# Nanobody variants against a Nitrospirota beta-hydroxyacyl-ACP dehydratase

A strand phenylalanine, paired with a methionine from a helix, formed a hydrophobic patch at this site on beta-hydroxyacyl-ACP dehydratase from Nitrospirota. All structures and outcomes here were computed rather than measured, and real binding may differ.

Target: MGPERIVTIGADHPSLAGHFPGHPVVPGVVILGEVMNAIGEMAEQNIEFVGMPSAKFMSPLNPGEPLTIRLDQQGNSAMEFTCTTGTRLIASGCMLYRIVADDSTGDL

Starting nanobody: QLQLVESGGGLVQAGGSMRLSCAASGTIRLYRMGWHRQAPGKQRELVAKINFGRTYYDDSVKGRFTISRDNTKNTVYLQMNSLKVEDTAVYYCAARGFGPGGEVYWGQGTQVTVSS

Modelled complex:
């Protein structure tokens, strides 16, 4: 038992996210972007994300709440993620990736 | 339908510095972002990219150029220092979406001219 990585992040300013009317919460795409950054940092190699078979958002993340991201590597090609703020479950899911050759290509 | 608009190009003396900006029409958080350039008579080449947690630079610009992103402003930057005449090119911002496929979005380009 031991998460691979815990990342605490702040929320973007709500007005910049463009999801303001009556919903002052961090958009799911912001949360997923932080999960992807955490996975890339843990991998210590260049990776390519190839799929996201699941992503569930259980409760909203309010601006300013710290987001803790726990990662659980499944073999060499999948990463399960769980995001919390304190005891509240925010999101969970699975991302598929593959390790790619070092930074040698002229391609994105 | 991500749209990218480059700015900040122009004329600069060799040895000088310039910062390019690329403003996106929507969130860039799930995009791999990069800068390419195309000099007259040459093929377009990758200059720098910033993927999830990692950066890459072409050997010709390492130590002189820095790519960065500000996801709150949906903007990507290319800081170019110690500019050389051979850096003269049209610089293009590019974005590639998450997942499989070859969908790449390109800006219109911004001219950088380095004079000696």
């Amino acid at each position: 038992m031991g998460p691979e990585r815990i990342v605490t992040i702040g929320a973007d300013h709500p007005s910049l996210a463009g999801h303001f009317p009556g919903h002052p919460v961090v958009p799911g795409v912001v949360i997923l972007g932080e999960v992807m950054n955490a996975i890339g940092e843990m991998a210590e190699q260049n990776i390519e994300f190839v799929g996201m078979p699941s992503a569930k958002f259980m409760s909203p993340l309010n601006p300013g709440e710290p987001l803790t991201i726990r990662l659980d590597q499944q073999g060499n090609s999948a990463m399960e993620f769980t995001c919390t703020t304190g005891t509240r479950l925010i999101a969970s899911g699975c991302m598929l990736y593959r390790i790619v050759a070092d930074d040698s290509t002229g391609d994105l | 339908q991500l749209q990218l608009v480059e700015s900040g190009g122009g004329l600069v003396q060799a040895g000088g510095s310039m910062r390019l900006s690329c403003a996106a029409s929507g969130t860039i958080r799930l995009y791999r972002m990069g800068w390419h350039r195309q000099a007259p008579g040459k093929q377009r080449e990758l200059v720098a990219k910033i993927n999830f947690g990692r950066t890459y630079y072409d050997d010709s610009v390492k130590g002189r150029f820095t790519i960065s992103r500000d996801n709150t402003k949906n903007t990507v930057y290319l800081q170019m220092n110690s500019l050389k005449v051979e850096d003269t090119a049209v610089y293009y911002c590019a974005a590639r979406g998450f997942g499989p496929g070859g969908e790449v979005y390109w800006g219109q380009g911004t001219q950088v001219t380095v004079s000696s």

Numbering is sequential along each chain, not an antibody scheme. Every mutation was in the binder, and each candidate was built on and compared with the working design, meaning the best so far.

## 1. p.Arg32Lys + p.Arg96Tyr + p.Phe98Trp

Arg32 in CDR1 formed a salt bridge with target Glu48. In CDR3, Arg96 paired with target Asp107 and touched Leu108, while Phe98 lay against target Met36, Phe49, Gly51 and Met52.

By the model's reckoning, this candidate was a far weaker binder than the starting design. No reliable pose emerged. Disturbing both salt bridges may have contributed, but the mutations could not be judged separately.

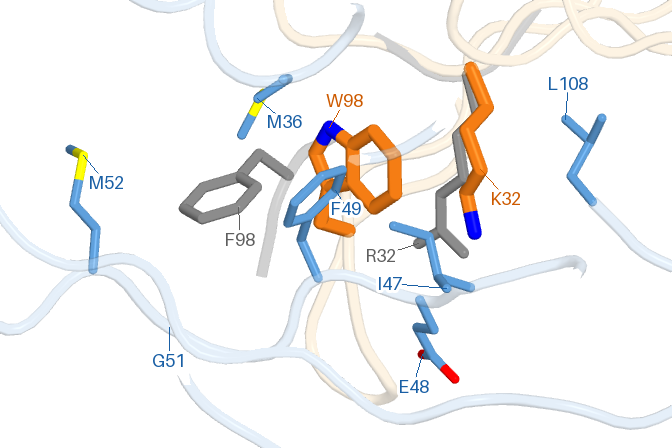
The p.Phe98Trp and p.Arg32Lys sites, overlaid on the earlier pose near target Met36, Glu48 and Phe49, with old side chains gray, new ones orange and target residues blue. These views use one predicted model apiece and draw its polar contacts as dashes; the text counts only contacts that most of the models share.

## 2. p.Arg32Phe

Here only Arg32, the partner of target Glu48, was replaced. When binding was assessed, the candidate was predicted to bind less strongly than the working design.

It could not be placed with confidence. Phenylalanine offers bulk but no polar tip, which this position probably needed.

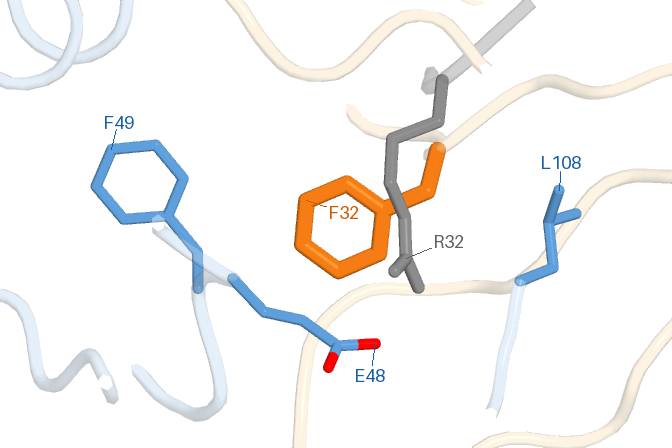
The p.Arg32Phe site beside target Glu48, Phe49 and Leu108.

## 3. p.Arg54Ser

Arg54 in CDR2 hydrogen-bonded to the backbone of target Gln45 and leaned on Asn46. It was changed to serine, and the predicted outcome was a decline in binding.

The pose was uncertain, but serine was plausibly too short to reach that target loop.

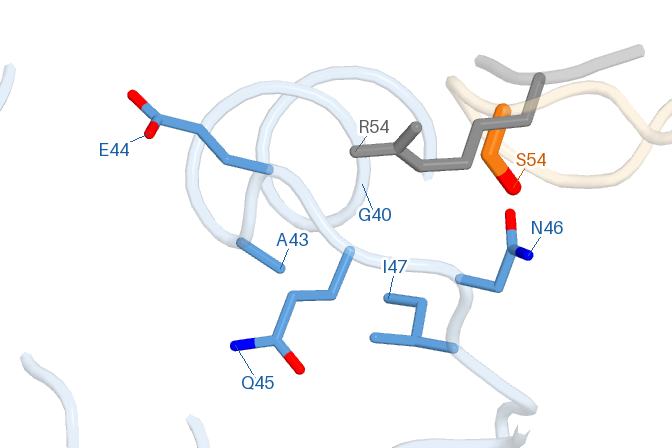
The p.Arg54Ser site with target Glu44, Gln45 and Asn46.

## 4. p.Arg29Ile + p.Tyr56Asn + p.Phe98Ala

Arg29 in CDR1 rested on target Val29 and Val30, and Tyr56 in CDR2 on target Asp103. Phe98 covered the patch around target Met36 and Phe49. The model rated this candidate a stronger binder, and it became the working design.

Ile29 touched target Val30, Asn56 hydrogen-bonded to target Asn46, and Ala98 made a backbone-to-backbone hydrogen bond with target Phe49. Binder Leu30 lost target Leu32. Isoleucine may have suited the nonpolar valine surface, and alanine may have let CDR3 approach the strand, but no mutation could be credited alone.

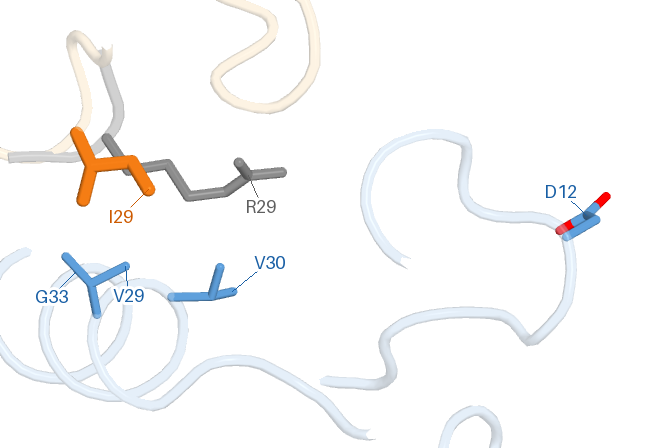
The p.Arg29Ile site near target Val29, Val30 and Gly33.

## 5. p.Ala98Val

Ala98 held target Phe49 through its backbone. With valine there, the candidate was predicted to bind about as strongly as the working design, so alanine stayed.

Val98 traded the hydrogen bond for packing against target Met36 and Phe49. Binder Arg54 picked up the backbone of target Gln45 and contact with Asn46, while binder Pro100 left target Val50. Gains and losses apparently cancelled.

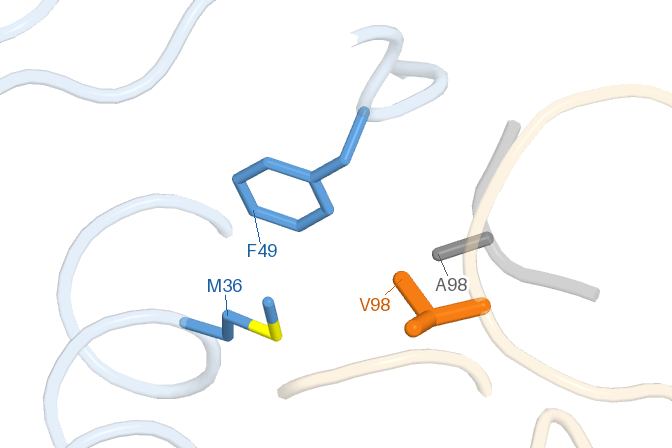
The p.Ala98Val site with target Met36 and Phe49.

## 6. p.Arg54Tyr + p.Asp58Tyr + p.Ala98Met

In the working design, Arg54 bonded to the backbone of target Glu44 and lay along Glu44 and Gln45. Asp58 in CDR2 grazed target Ser104, and Ala98 bonded to target Phe49. Changing all three left predicted binding essentially unchanged, and none was kept.

Tyr54 spread over target Glu44 to Asn46 and hydrogen-bonded to Asp102, Met98 reached target Met36, and Tyr58 stayed peripheral. Binder Lys49 gained a salt bridge with target Asp102, but binder Asn56 lost its bond to target Asn46. The tie may have concealed opposing effects.

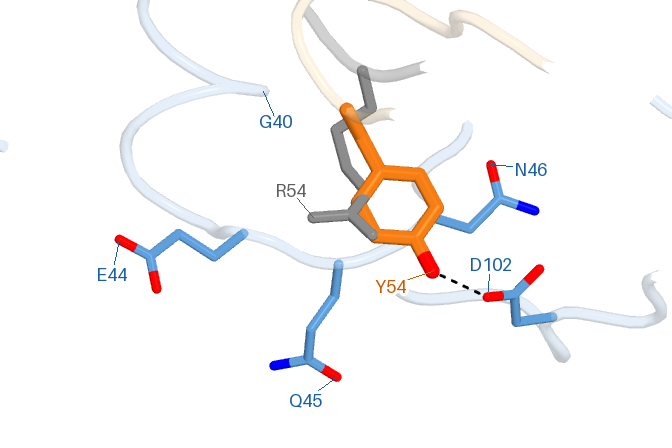
The p.Arg54Tyr site among target Glu44, Gln45, Asn46 and Asp102.

## 7. p.Arg54His + p.Gly99Tyr

Arg54 engaged target Glu44 and Gln45, while Gly99 in CDR3 only brushed target Glu48 and Phe49. By the model's estimate, the candidate was a weaker binder than the working design.

His54 touched target Gln45 and Asn46 without a hydrogen bond. Tyr99 covered target Phe49, Val50 and Gly51, and binder Ala98 lost its backbone bond. The added packing perhaps failed to repay the lost polar contacts, though either mutation could have been responsible.

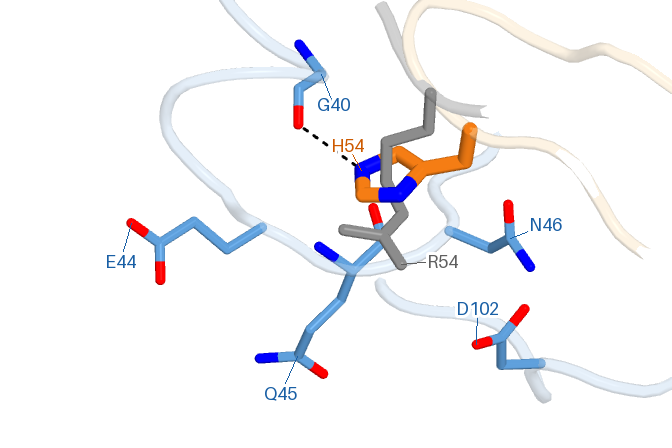
The p.Arg54His site beside target Glu44, Gln45 and Asn46.

## 8. p.Gly34Ala + p.Gly99Asp

Gly34 in CDR1 scarcely reached target Leu108, and Gly99 sat at the fringe of target Glu48 and Phe49. Assessed against the target, this candidate was expected to bind less strongly than the working design.

Ala34 met target Leu108, but Asp99 found no stable partner. Binder His36 and Asn51 gained contacts, while binder Leu30, Lys49 and Ala98 lost some. A carboxylate near target Glu48 and a hydrophobic patch was a plausible liability, although it was not tested alone.

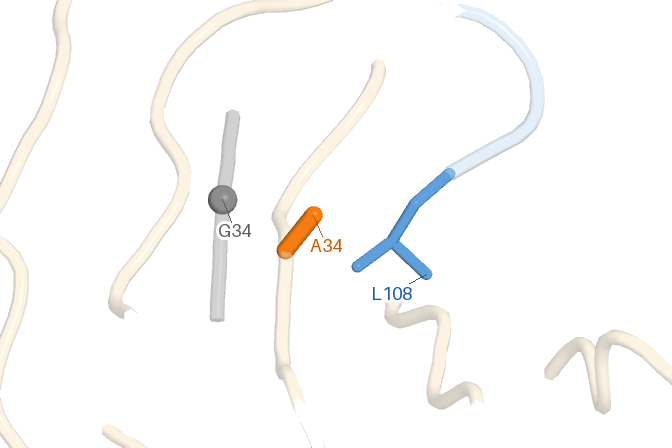
The p.Gly34Ala site next to target Leu108.

## 9. p.Gly53Tyr

The backbone of Gly53 in CDR2 hydrogen-bonded to Asn37 on a target helix. Tyrosine was substituted, and the computed outcome was a steep decline in binding.

No dependable pose was found. The loop probably ran too close to the helix to admit a ring, or needed a backbone conformation that favors glycine.

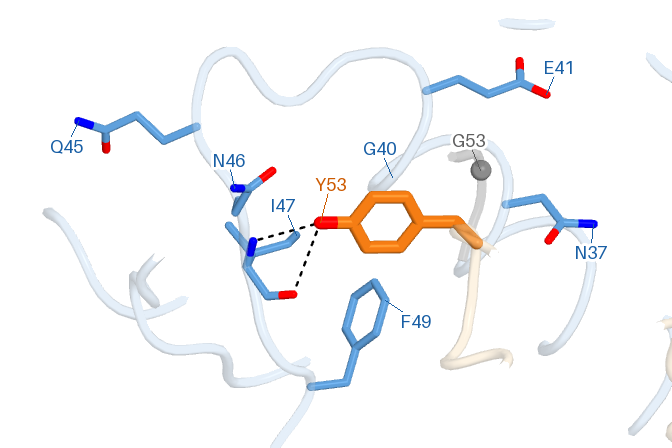
The p.Gly53Tyr site with target Asn37, Gly40 and Glu41.

## 10. p.Arg32Ser

Arg32 still formed its salt bridge with target Glu48. The model judged the serine candidate a far weaker binder than the working design.

Its placement was unresolved. Serine is polar but short, which suggested that this position needed reach as well as hydrogen-bonding ability.

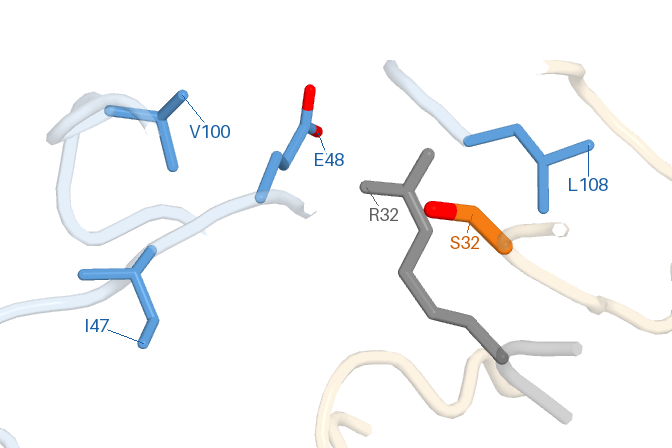
The p.Arg32Ser site near target Ile47, Glu48 and Leu108.

## 11. p.Ala94Ile

Ala94, at the base of CDR3, made only glancing contact with Leu108, the target's last residue. The isoleucine candidate was predicted to bind less strongly than the working design.

Ile94 packed against that leucine, as did binder Arg32, which also paired with target Asp107. Binder Arg96, however, lost its hold on the leucine. The branched side chain may have pushed the target's tail out of a better arrangement.

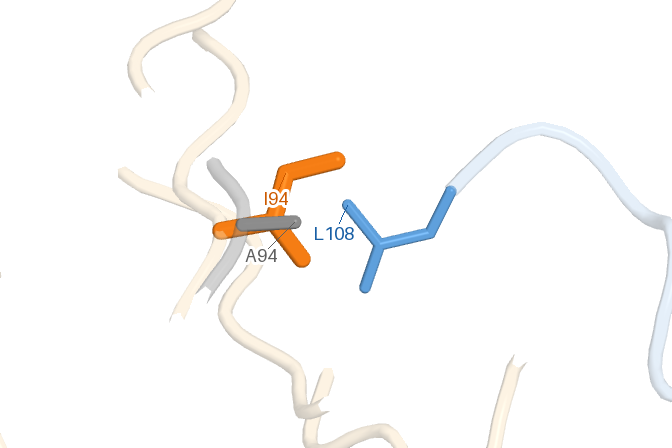
The p.Ala94Ile site beside target Leu108.

## 12. p.Gly99Leu

Gly99 skimmed target Glu48 and Phe49 with no side chain to offer. It was changed to leucine, and the predicted outcome was improved binding, so the mutation was carried forward.

Leu99 settled on target Phe49 and Gly51. Binder Arg32 gained packing and a backbone hydrogen bond at target Leu108, and binder Leu30 exchanged target Met36 for Leu32. Binder Ala98 lost its backbone bond, but covering the strand with an aliphatic side chain apparently outweighed that.

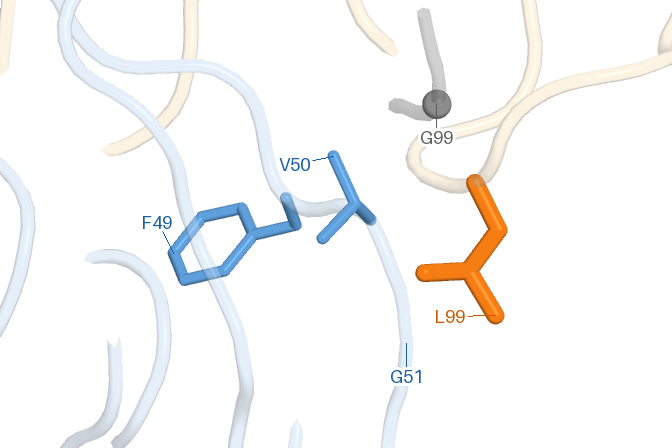
The p.Gly99Leu site with target Phe49, Val50 and Gly51.

## 13. p.Gly53Met

Gly53, whose backbone bonded to target Asn37, received a flexible side chain this time. By the model's reckoning, the candidate was a much weaker binder than the working design.

Met53 touched target Asn37, Gly40 and Glu41, but the hydrogen bond was gone, as was that between binder Arg32 and target Leu108. Together with the tyrosine result, this suggested that close backbone approach mattered more here than added packing.

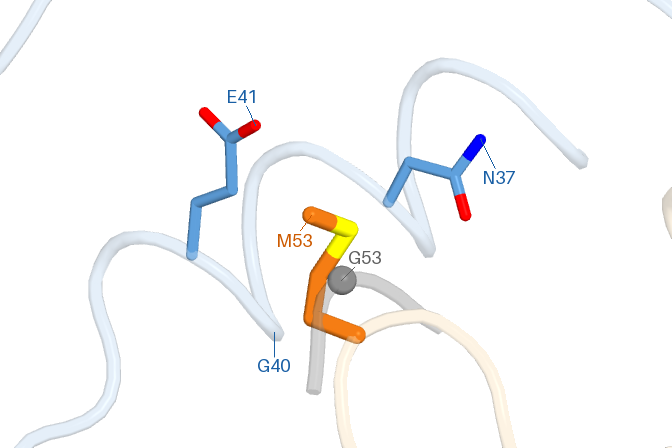
The p.Gly53Met site against target Asn37, Gly40 and Glu41.

## 14. p.Arg54Tyr

Arg54 now contacted target Gly40, Gln45 and Asn46, hydrogen-bonding to Asn46 and the Ala43 backbone. With tyrosine as the only change, the candidate was modelled as binding less strongly than the working design.

Tyr54 kept target Gln45 and Asn46 but bonded to Asp102, which also gained a salt bridge from binder Lys49. Binder Leu30 lost target Leu32, and binder Leu99 lost target Gly51. A rigid ring probably could not follow arginine to the backbone at the helix end.

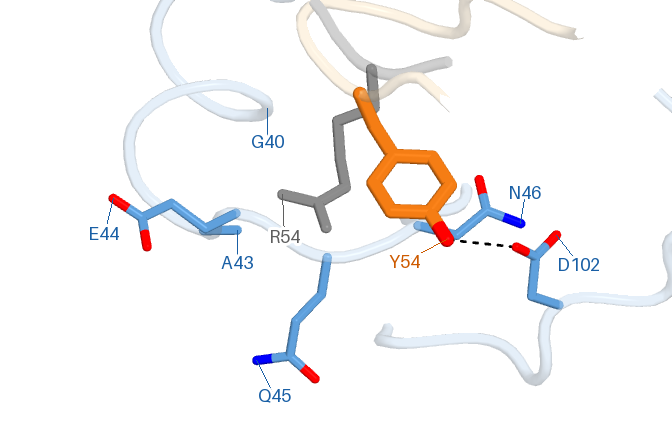
The p.Arg54Tyr site near target Gly40, Ala43, Asn46 and Asp102.

## 15. p.Phe52Asn + p.Tyr57Trp

In CDR2, Phe52 sat on target Met36 and Phe49, while Tyr57 hardly met target Ser104. Both were changed, and predicted binding fell sharply.

The model gave no trustworthy pose. Putting a small amide where a ring had covered the hydrophobic patch seemed the likelier cause, though the tryptophan could not be cleared.

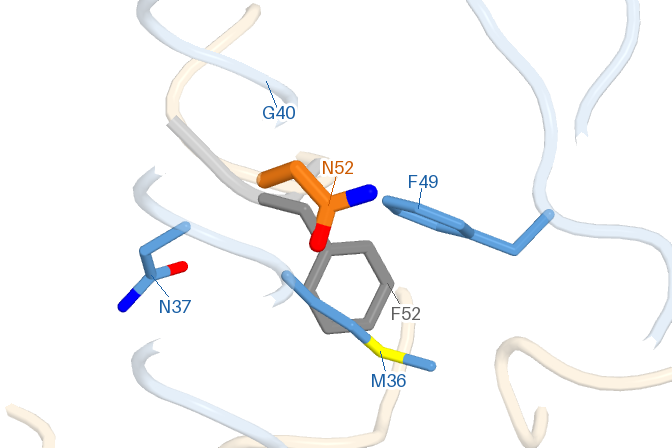
The p.Phe52Asn site with target Met36, Asn37 and Phe49.

## 16. p.Arg54Lys + p.Gly101Pro

Arg54 bonded to target Ala43 and Asn46, whereas Gly101 in CDR3 had no lasting target contact. The model ranked this candidate a stronger binder, and both mutations entered the working design.

Lys54 hydrogen-bonded to the backbones of target Gly40 and Ala43 and still touched Asn46. Pro101 took over target Val50 from binder Pro100. Binder Leu99 gained target Met36 and Met52 as binder Ala98 left the former. Lysine may have suited the free carbonyls at the helix end, and proline may have stiffened CDR3, but their shares were not separated.

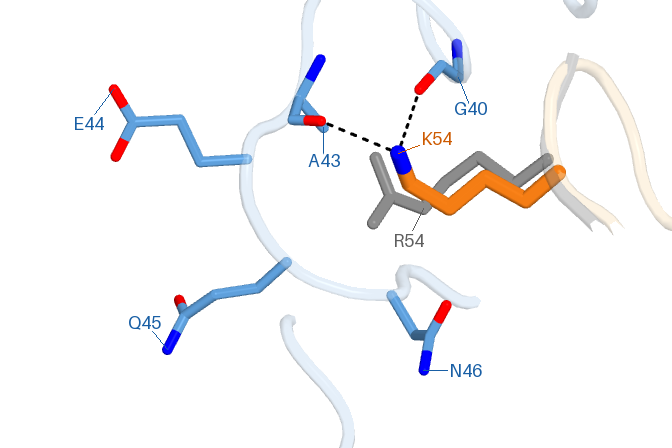
The p.Arg54Lys site beside target Gly40, Ala43 and Asn46.

## 17. p.Arg32Tyr + p.Leu99His + p.Pro101Trp

Arg32 held target Glu48 and Leu108. Leu99 nestled among target Met36, Gly51, Met52 and Met95, and Pro101 lay on target Val50. This candidate was predicted to bind far less strongly than the working design.

Tyr32 hydrogen-bonded to the backbone of target Phe49, but His99 merely grazed that residue and Trp101 made no consistent contact. Binder Pro100 returned to target Val50. The loss of hydrophobic packing by CDR3 was a likely explanation.

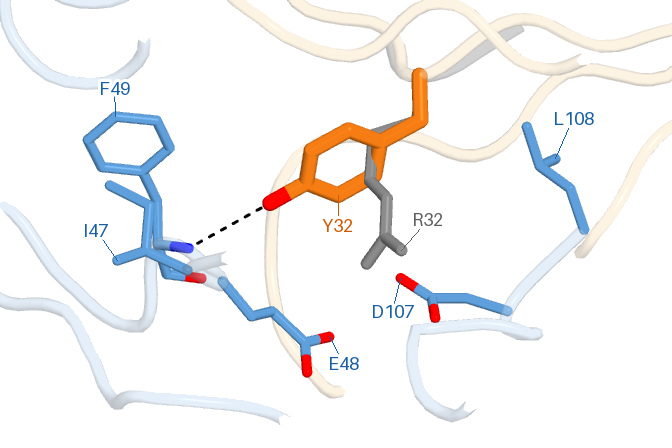
The p.Arg32Tyr site with target Glu48, Phe49 and Leu108.

## 18. p.Arg32Tyr

Arg32, salt-bridged to target Glu48 and both bonded to and packed against Leu108, was now changed to tyrosine alone. The computed outcome was an improvement in binding, and the candidate became the working design.

Tyr32 bonded to the backbone of target Phe49 and kept contact with Leu108, although binder Lys49 lost its bond to target Asp107. Phenylalanine had fared worse here, albeit in an earlier background, so the hydroxyl probably mattered. The result also pointed to histidine, tryptophan or both as the previous candidate's problem.

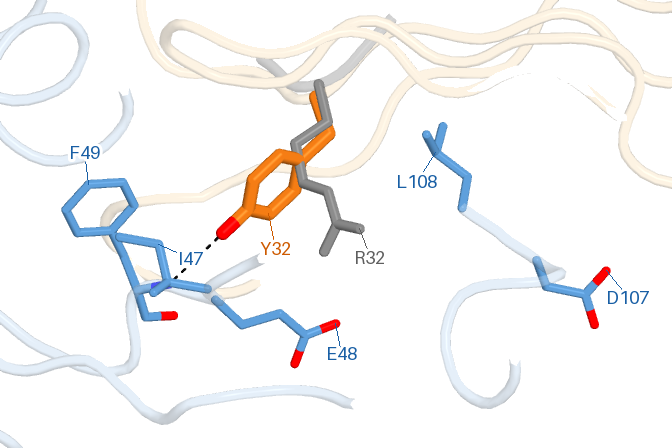
The p.Arg32Tyr site among target Glu48, Phe49, Asp107 and Leu108.

## 19. p.Ile29Gly + p.Tyr32Ala + p.Glu103Asp

Ile29 covered target Val29 and Val30, Tyr32 linked target Phe49 and Leu108, and Glu103 in CDR3 had no regular target partner. By the model's estimate, the candidate was a far weaker binder than the working design.

Gly29 only brushed target Gly33, and Ala32 scarcely reached target Leu108. Binder Lys54 and Arg96 lost hydrogen bonds to target Gly40 and Leu108, respectively. Truncating the CDR1 side chains probably cost more than the conservative acid swap.

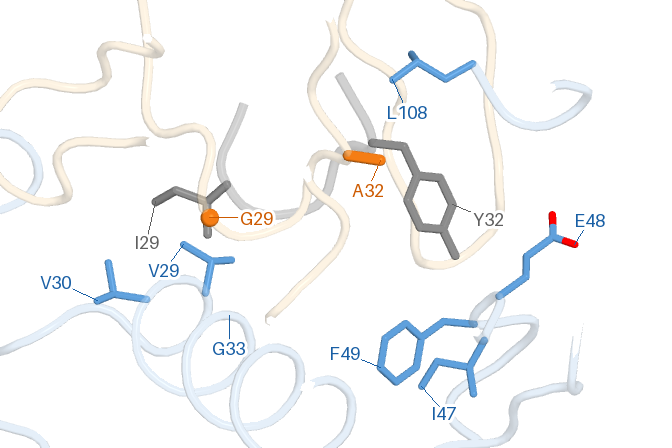
The p.Tyr32Ala and p.Ile29Gly sites near target Val29, Val30, Phe49 and Leu108.

## What the predictions favored

The best design overall was candidate 18, which carried p.Arg29Ile + p.Arg32Tyr + p.Arg54Lys + p.Tyr56Asn + p.Phe98Ala + p.Gly99Leu + p.Gly101Pro. It was predicted to bind far better than the start, with a confidently modelled interface.

Final nanobody: QLQLVESGGGLVQAGGSMRLSCAASGTIILYYMGWHRQAPGKQRELVAKINFGKTNYDDSVKGRFTISRDNTKNTVYLQMNSLKVEDTAVYYCAARGALPPGEVYWGQGTQVTVSS

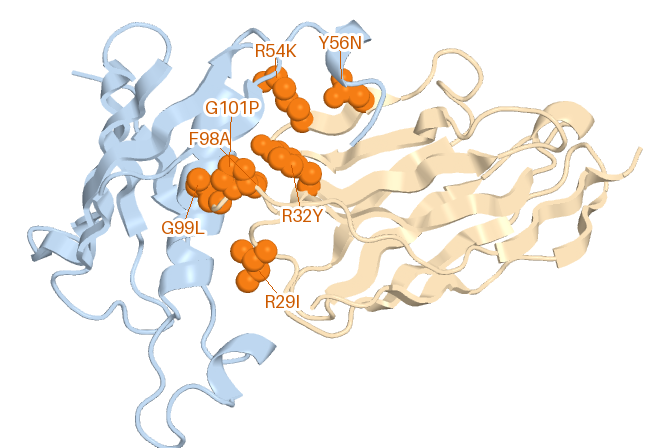
The whole final complex, with the target pale blue, the binder pale orange and side chains that differ from the start as orange spheres.

The predictions favored hydrophobic cover over target Met36, Phe49 and their neighbors, supplied by binder Phe52 and Leu99. Around that core, binder Pro101 met target Val50, and binder Ile29 and Leu30 lay on the helix bearing target Val29. Of these, only Leu99 was tested by a lone mutation. Binder position 98 accepted alanine or valine about equally.

The polar contacts appeared to need reach. Binder position 32 did best with a large, polar-tipped side chain, tyrosine ahead of arginine. Binder position 54 favored a long, flexible, positively charged donor for the target backbone around Gly40 and Ala43. Binder Arg96 finished paired with target Glu48 and, with binder Tyr32 and Lys49, held target Leu108.

In the binder, the predictions argued against bulk in place of Gly53, isoleucine at 94, serine or phenylalanine at 32, and serine or tyrosine at 54. With less certainty, since those mutations came in combinations, they also disfavored trimming the CDR1 side chains and putting polar residues at 52 or 99, opposite the target's hydrophobic patch.